Side-chain edits in a nanobody directed at a winged helix domain

The surface covered by the binder comprised a helical face, an adjoining loop and the edge of a strand in a winged helix domain-containing protein from Paracoccaceae. Every interface described here was a computer model, and every outcome was predicted from such models rather than measured.

Target sequence: MGKPQTWDRVIWTQISTDGTIGKFTTTAGETWALRALIAAGNEGLRPTDGAEGRFALLVEKLRALGVQIDSTSQAAGANVRTGFRLMGTVERFR

Starting nanobody (VHH), numbered sequentially along the chain: QVQLVESGGGLVQAEGSLRLSCLVSGDVSDVLSIGWYRQAPGKQREFVARIILGTLLDYADSVRGRFTISKDNSKKTLYLQMGSLQPEDTAVYYCRLKTSRIYWGQGTQVTVSS

A model of the two together, with the target as the first chain:
Amino acid sequence: MGKPQTWDRVIWTQISTDGTIGKFTTTAGETWALRALIAAGNEGLRPTDGAEGRFALLVEKLRALGVQIDSTSQAAGANVRTGFRLMGTVERFR
Amino acid sequence: QVQLVESGGGLVQAEGSLRLSCLVSGDVSDVLSIGWYRQAPGKQREFVARIILGTLLDYADSVRGRFTISKDNSKKTLYLQMGSLQPEDTAVYYCRLKTSRIYWGQGTQVTVSS
Repeated sequence: MGKPQTWDRVIWTQISTDGTIGKFTTTAGETWALRALIAAGNEGLRPTDGAEGRFALLVEKLRALGVQIDSTSQAAGANVRTGFRLMGTVERFR
Repeated sequence: QVQLVESGGGLVQAEGSLRLSCLVSGDVSDVLSIGWYRQAPGKQREFVARIILGTLLDYADSVRGRFTISKDNSKKTLYLQMGSLQPEDTAVYYCRLKTSRIYWGQGTQVTVSS
């Protein structure tokens, strides 16, 4: 259970919510998490079945790269569960 | 062309169980997600459960712990095992596949009586 492999790097273009355009490079694990957020869309993603901690770590790494990811709140009985939702627009550069 | 055909719906008493199936046919590539949505009378269609990127399971809070999504790639079939069913689970259940496009099945009726 190691860290993401650097040989699987992917370059992305991001248009931030304020219109700022940027690029960033993801490792394999970061790419997987980013693609999961893209697939989840506006509903956001609340990982289950043991994936919660790993996904949260990858979200932190994506945020460190400048990727805009918002925390979303959904009711879960008496408590609020945190989900993650990609903000702005990202596209694979290559 | 891609087609989704749901089956397994029916009438069940509260606390009962059902298993829904969704057969995927056609040439499918680059699947982002596959899952289940439902629509009760007079309500908007709502998310139930999905598999993202073939591995990540995602459930609506209202069904977490009671429903289990799974797939059998050899049979090209998505399943929803529904347990502890309640009258509020009554709805038409739809299979949804997301690639570059979104595909819906025709739906299967689930009715839970008290």

On the target, W32, R35, A36, A39 and A40 lined the helical face, E43 to D49 formed the loop, and E52, F55 and R81 lay nearby. Each mutant was made from, and compared with, the best design up to that point, termed the incumbent. All edits refer to the binder.

After L56→F in CDR2, the modelled interface was plausibly far less stable. The leucine had rested against target W32 and L45, whereas the mutant could not be placed on the target with confidence. A rigid aromatic ring may have been too bulky for this hydrophobic site.

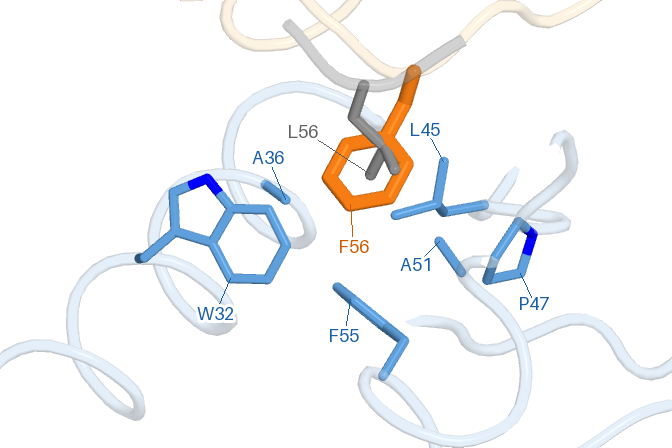
L56→F beside target W32, L45 and F55, with the old side chain in gray, the new one in orange and target residues in blue. Throughout, dashed lines are the polar contacts of just the one model drawn; some don't hold up in repeat predictions, and the text doesn't count them.

Turning to L53→Y, also in CDR2, the edit was predicted to hurt binding severely. Leucine had lain against target R35 and A36, and with tyrosine no reliable binding mode emerged. A large ring was perhaps hard to accommodate so close to the helix.

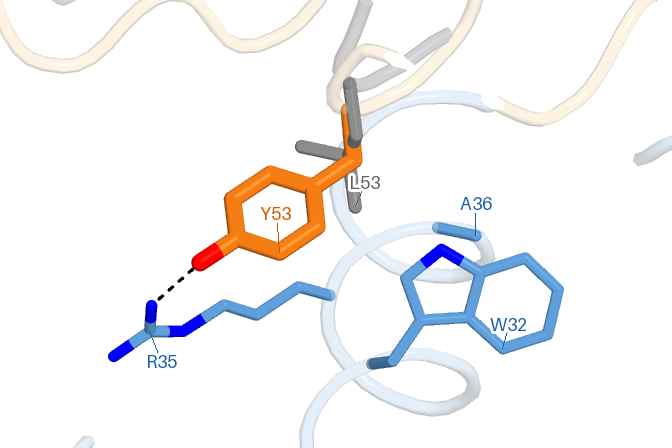
L53→Y with target W32, R35 and A36.

Against the incumbent, D30→N in CDR1 with I52→V and T55→D in CDR2 was computed to be worse. Binder D30 had lacked a steady contact, I52 had packed against target A36 and A40, and T55 had only grazed target W32. The mutant's placement was uncertain. Reduced packing by valine or a new charge beside the tryptophan could have contributed, but the edits were not separated.

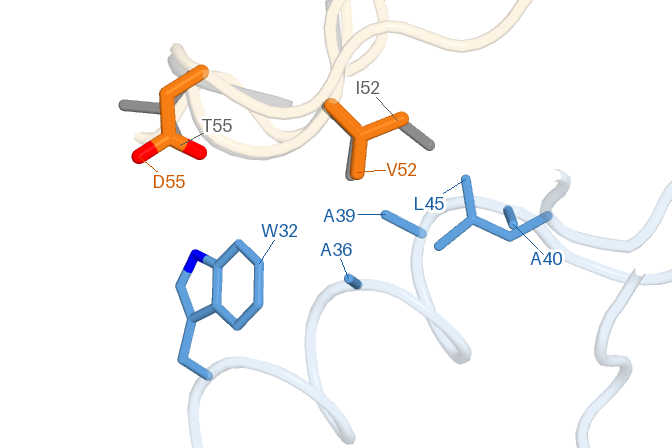
I52→V and T55→D with target W32, A36 and A40.

The predicted binding of the L53→F mutant fell far short of the incumbent's. No dependable arrangement replaced the leucine's packing against target R35 and A36. Since phenylalanine fared like tyrosine, the ring, rather than the hydroxyl, was the likely difficulty.

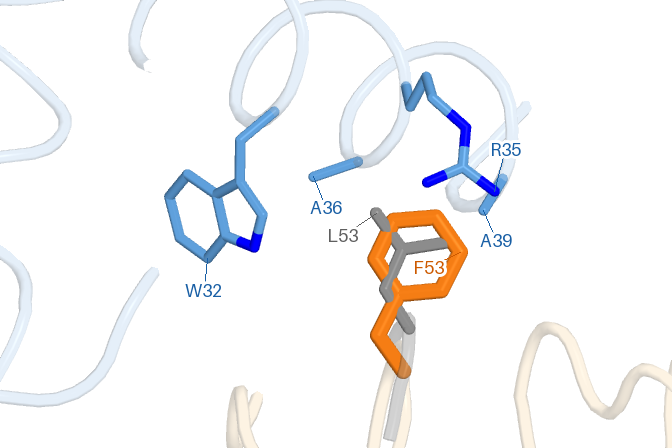
L53→F with target R35, A36 and A39.

R50→G in CDR2 made predicted binding much weaker. The arginine had formed a salt bridge with target E43, hydrogen-bonded to the backbone of A40 and G44, and packed against A40. Glycine has no side chain to supply these interactions, which may explain why the mutant found no well-defined position.

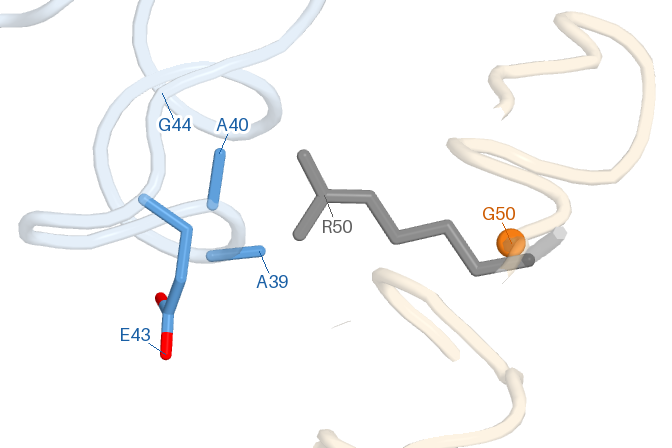
R50→G with target A40, E43 and G44.

For R50→I, the computation likewise gave much weaker binding. Isoleucine offered hydrophobic bulk but neither charge nor side-chain hydrogen-bond donors, and the complex was again poorly defined. Together with the glycine result, this suggested that the end of the target helix called for arginine's long reach and polar tip.

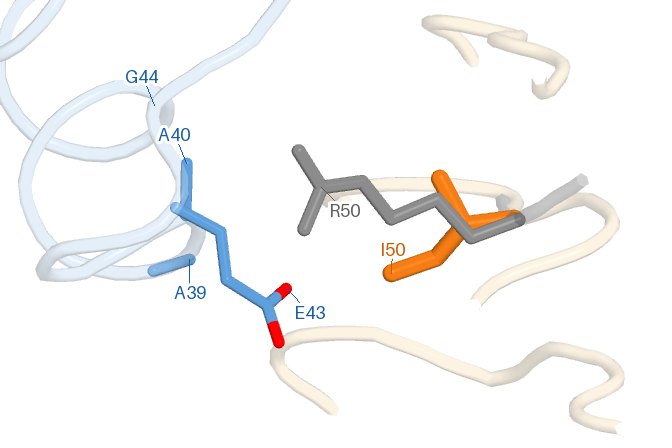
R50→I with target A39, A40, E43 and G44.

With the CDR2 edits R50→K, L53→D and D58→N, the modelled interface was plausibly much less stable. The original residues had engaged the region around target E43, the R35 and A36 pair, and L45, respectively, and the mutant gave no trustworthy complex. Lysine kept the charge but lacked arginine's branched hydrogen-bonding group, while aspartate removed nonpolar surface. No single edit could be held responsible.

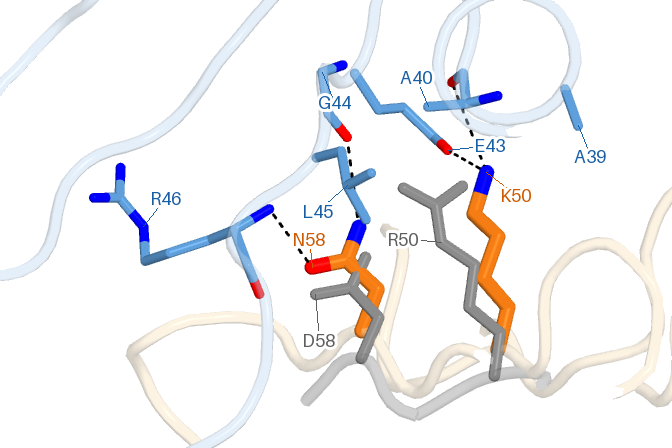
R50→K and D58→N with target E43, G44, L45 and R46.

As for D58→Y, it was expected to impair binding greatly. The short aspartate had sat against target L45, and the tyrosine mutant could not be positioned reliably. Although a ring can pack well against leucine, there may have been too little room beside this loop.

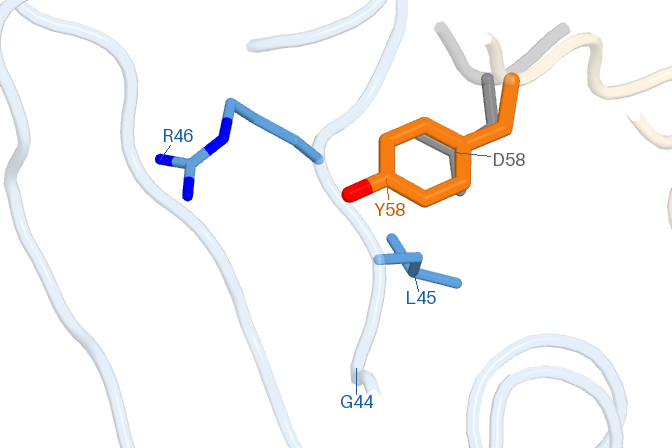
D58→Y with target G44, L45 and R46.

Relative to the incumbent, Y59→K in CDR2 was computed to be better. Tyrosine had only brushed target T48 and D49. Lysine packed against T48, formed a salt bridge with D49 and hydrogen-bonded through its backbone to R81, so a flexible cation apparently suited this acidic spot. Binder L57 also gained packing against D49, and its hydrogen bond to T48 now joined the two backbones. Binder I52 lost contact with A40, and R64 with T48. This mutant became the incumbent.

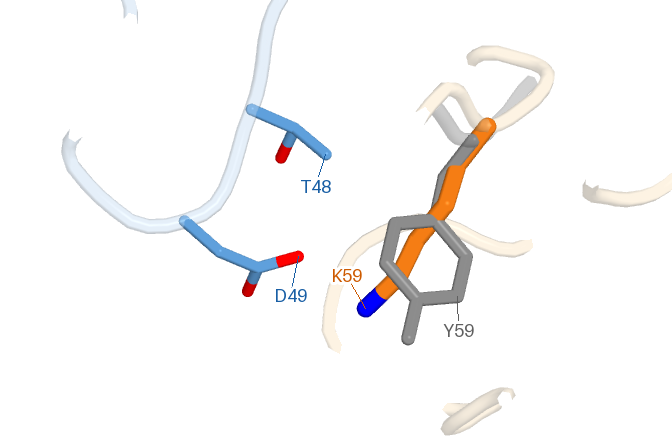
Y59→K with target T48 and D49.

In predicted binding, the mutant carrying L32→E in CDR1, L56→I and K59→D underperformed the incumbent. Binder position 32 scarcely reached target A39 with either side chain. Isoleucine kept the contacts with target W32 and L45 but lost the one that L56 now made with F55. Aspartate at 59 gave up T48 and D49 and formed a salt bridge with R81 instead. That exchange may have been unfavorable, although its effect was not isolated.

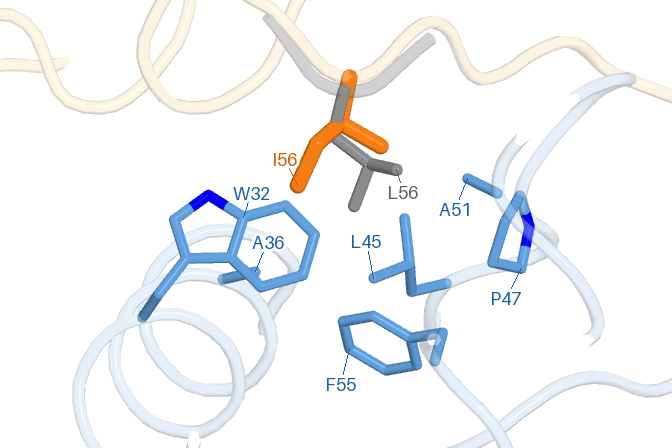
L56→I with target W32, L45 and F55.

L53→Q made predicted binding weaker. Glutamine hydrogen-bonded to the backbone of target W32 and still lay against R35, but it lost the leucine's packing on A36. In this setting, the polar contact apparently did not repay the lost hydrophobic one.

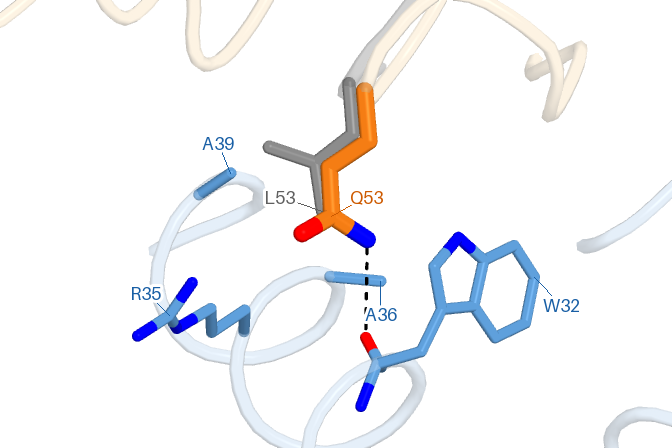
L53→Q with target W32, R35 and A36.

For I52→V, T55→D and K59→Y together, the computed result was far weaker binding. In the incumbent, I52 had packed against target A36 and L45, T55 had lightly touched W32, and K59 had paired with D49. No convincing complex was obtained. The mutant undid the favorable lysine edit and repeated two edits from an earlier unfavorable set, so several causes were possible.

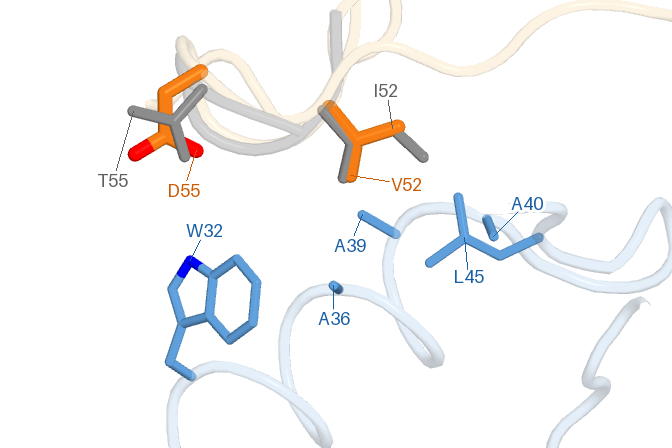
I52→V and T55→D with target W32, A36 and L45.

After L32→W, I52→L and L53→Q, the modelled interface was plausibly more stable. Where leucine had hardly reached target A39, the binder's new tryptophan spread across R35, I38 and A39. Binder L52 kept the contact with L45 and traded A36 for A39. Q53 packed against target W32, R35 and A36, hydrogen-bonded to R35, and bonded through its own backbone to W32. Binder D30 gained a salt bridge with R35, while those from R50 to E43 and from K59 to D49 were lost. Glutamine had been unfavorable alone, so it either depended on its new neighbors or was offset by them. All three edits were carried forward.

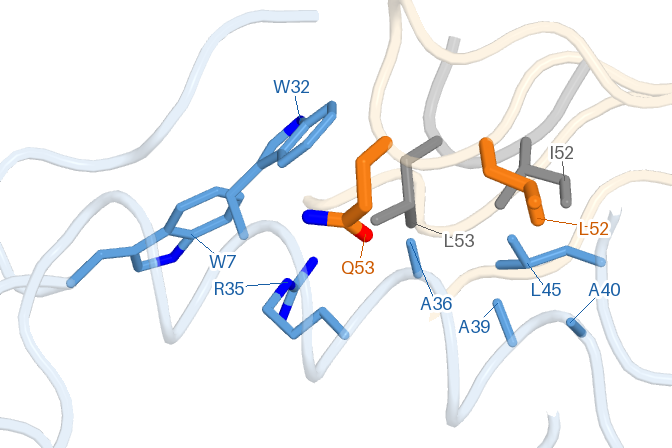
L53→Q and I52→L with target W32, R35, A36, A39 and L45.

Consider next the binder reversion W32→L, which was predicted to damage binding heavily. Packing across target R35, I38 and A39 shrank to glancing contact with R35 and A39, and the return of the salt bridge between binder K59 and target D49 did not compensate. This single edit isolated the tryptophan's importance, which probably lay in a ring broad enough to cover that part of the helix.

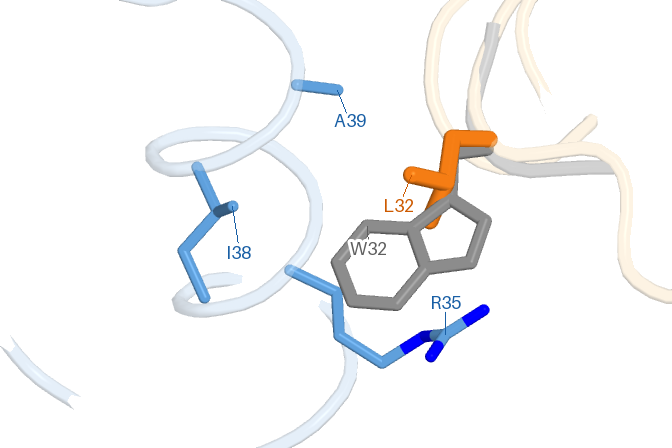
Binder W32→L with target R35, I38 and A39.

Compared with the incumbent, W32→L, Q53→L and D58→S together were computed to be far worse. The edits removed the tryptophan lying on the helix, the glutamine bonded to target R35, and an aspartate that had packed against L45 and hydrogen-bonded to the backbone of R46. The mutant's position was unresolved. Because W32→L alone had caused a large decline, little could be inferred about the other edits.

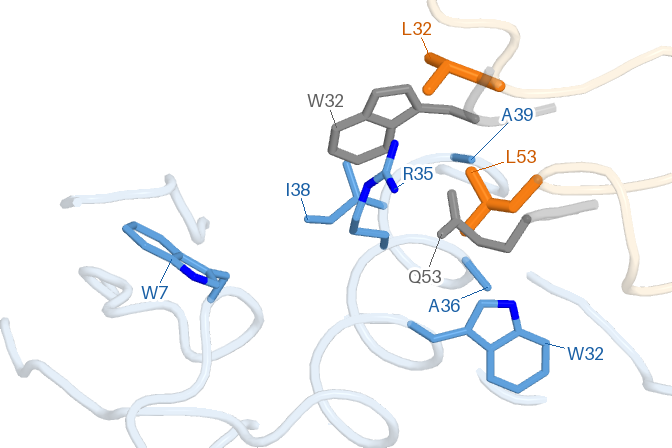
Binder Q53→L and W32→L with target W32, R35, A36, I38 and A39.

The predicted binding of the R96→V mutant, edited in CDR3, surpassed the incumbent's. Neither side chain made steady contact with the target. Elsewhere, binder K59 regained its salt bridge with target D49, and K98 hydrogen-bonded to the backbone of A39. The effect was presumably indirect, and the contacts did not reveal its origin. The edit was retained.

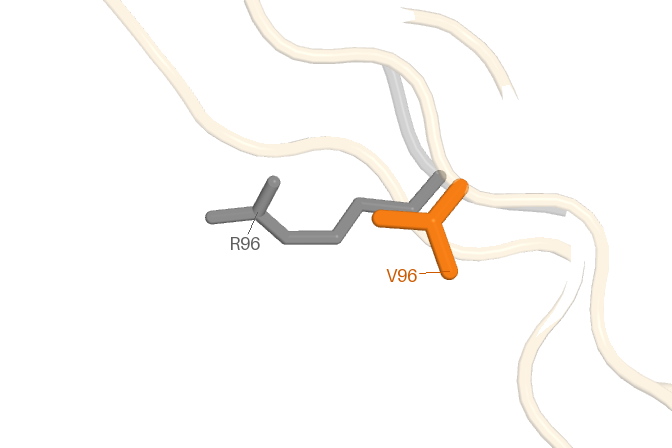
R96→V, with no target residue near enough to be drawn.

This last mutant was the best design overall. It carried L32→W, I52→L, L53→Q, Y59→K and R96→V, had a confidently modelled interface, and was predicted to bind far better than the starting nanobody.

Final sequence: QVQLVESGGGLVQAEGSLRLSCLVSGDVSDVWSIGWYRQAPGKQREFVARILQGTLLDKADSVRGRFTISKDNSKKTLYLQMGSLQPEDTAVYYCVLKTSRIYWGQGTQVTVSS

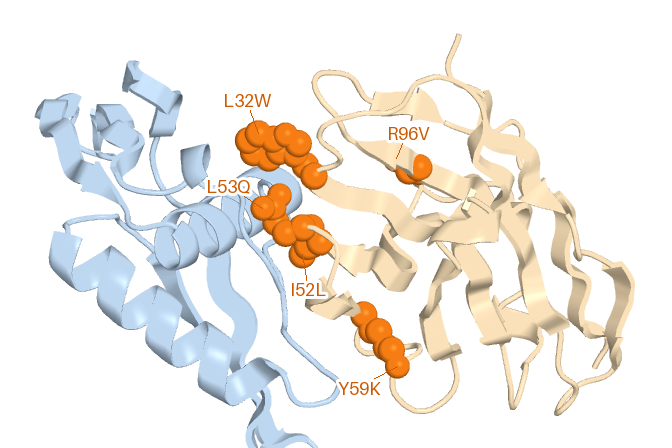
The final complex, with the target in pale blue, the binder in pale orange and side chains differing from the start as orange spheres.

Overall, the predictions favored broad coverage of the target helix and complementary charges along its loop. The best-supported choices were a tryptophan at binder position 32 over target R35, I38 and A39, an arginine at 50 reaching E43 and the G44 backbone, a leucine at 56 against target W32, L45 and F55, and a lysine at 59 beside D49. A compact aspartate suited position 58, and valine was preferred to arginine at 96, outside the contact surface. Leucine at 52 and glutamine at 53 were supported only together with the tryptophan. Binder D30, Y37, L57, D61, R64 and K98 added further contacts whose individual contributions were not tested.

The predictions disfavored the aromatic rings tried at binder positions 53, 56 and 58, replacing R50 with glycine or isoleucine, shrinking the tryptophan at 32 to leucine, and introducing glutamine at 53 on its own.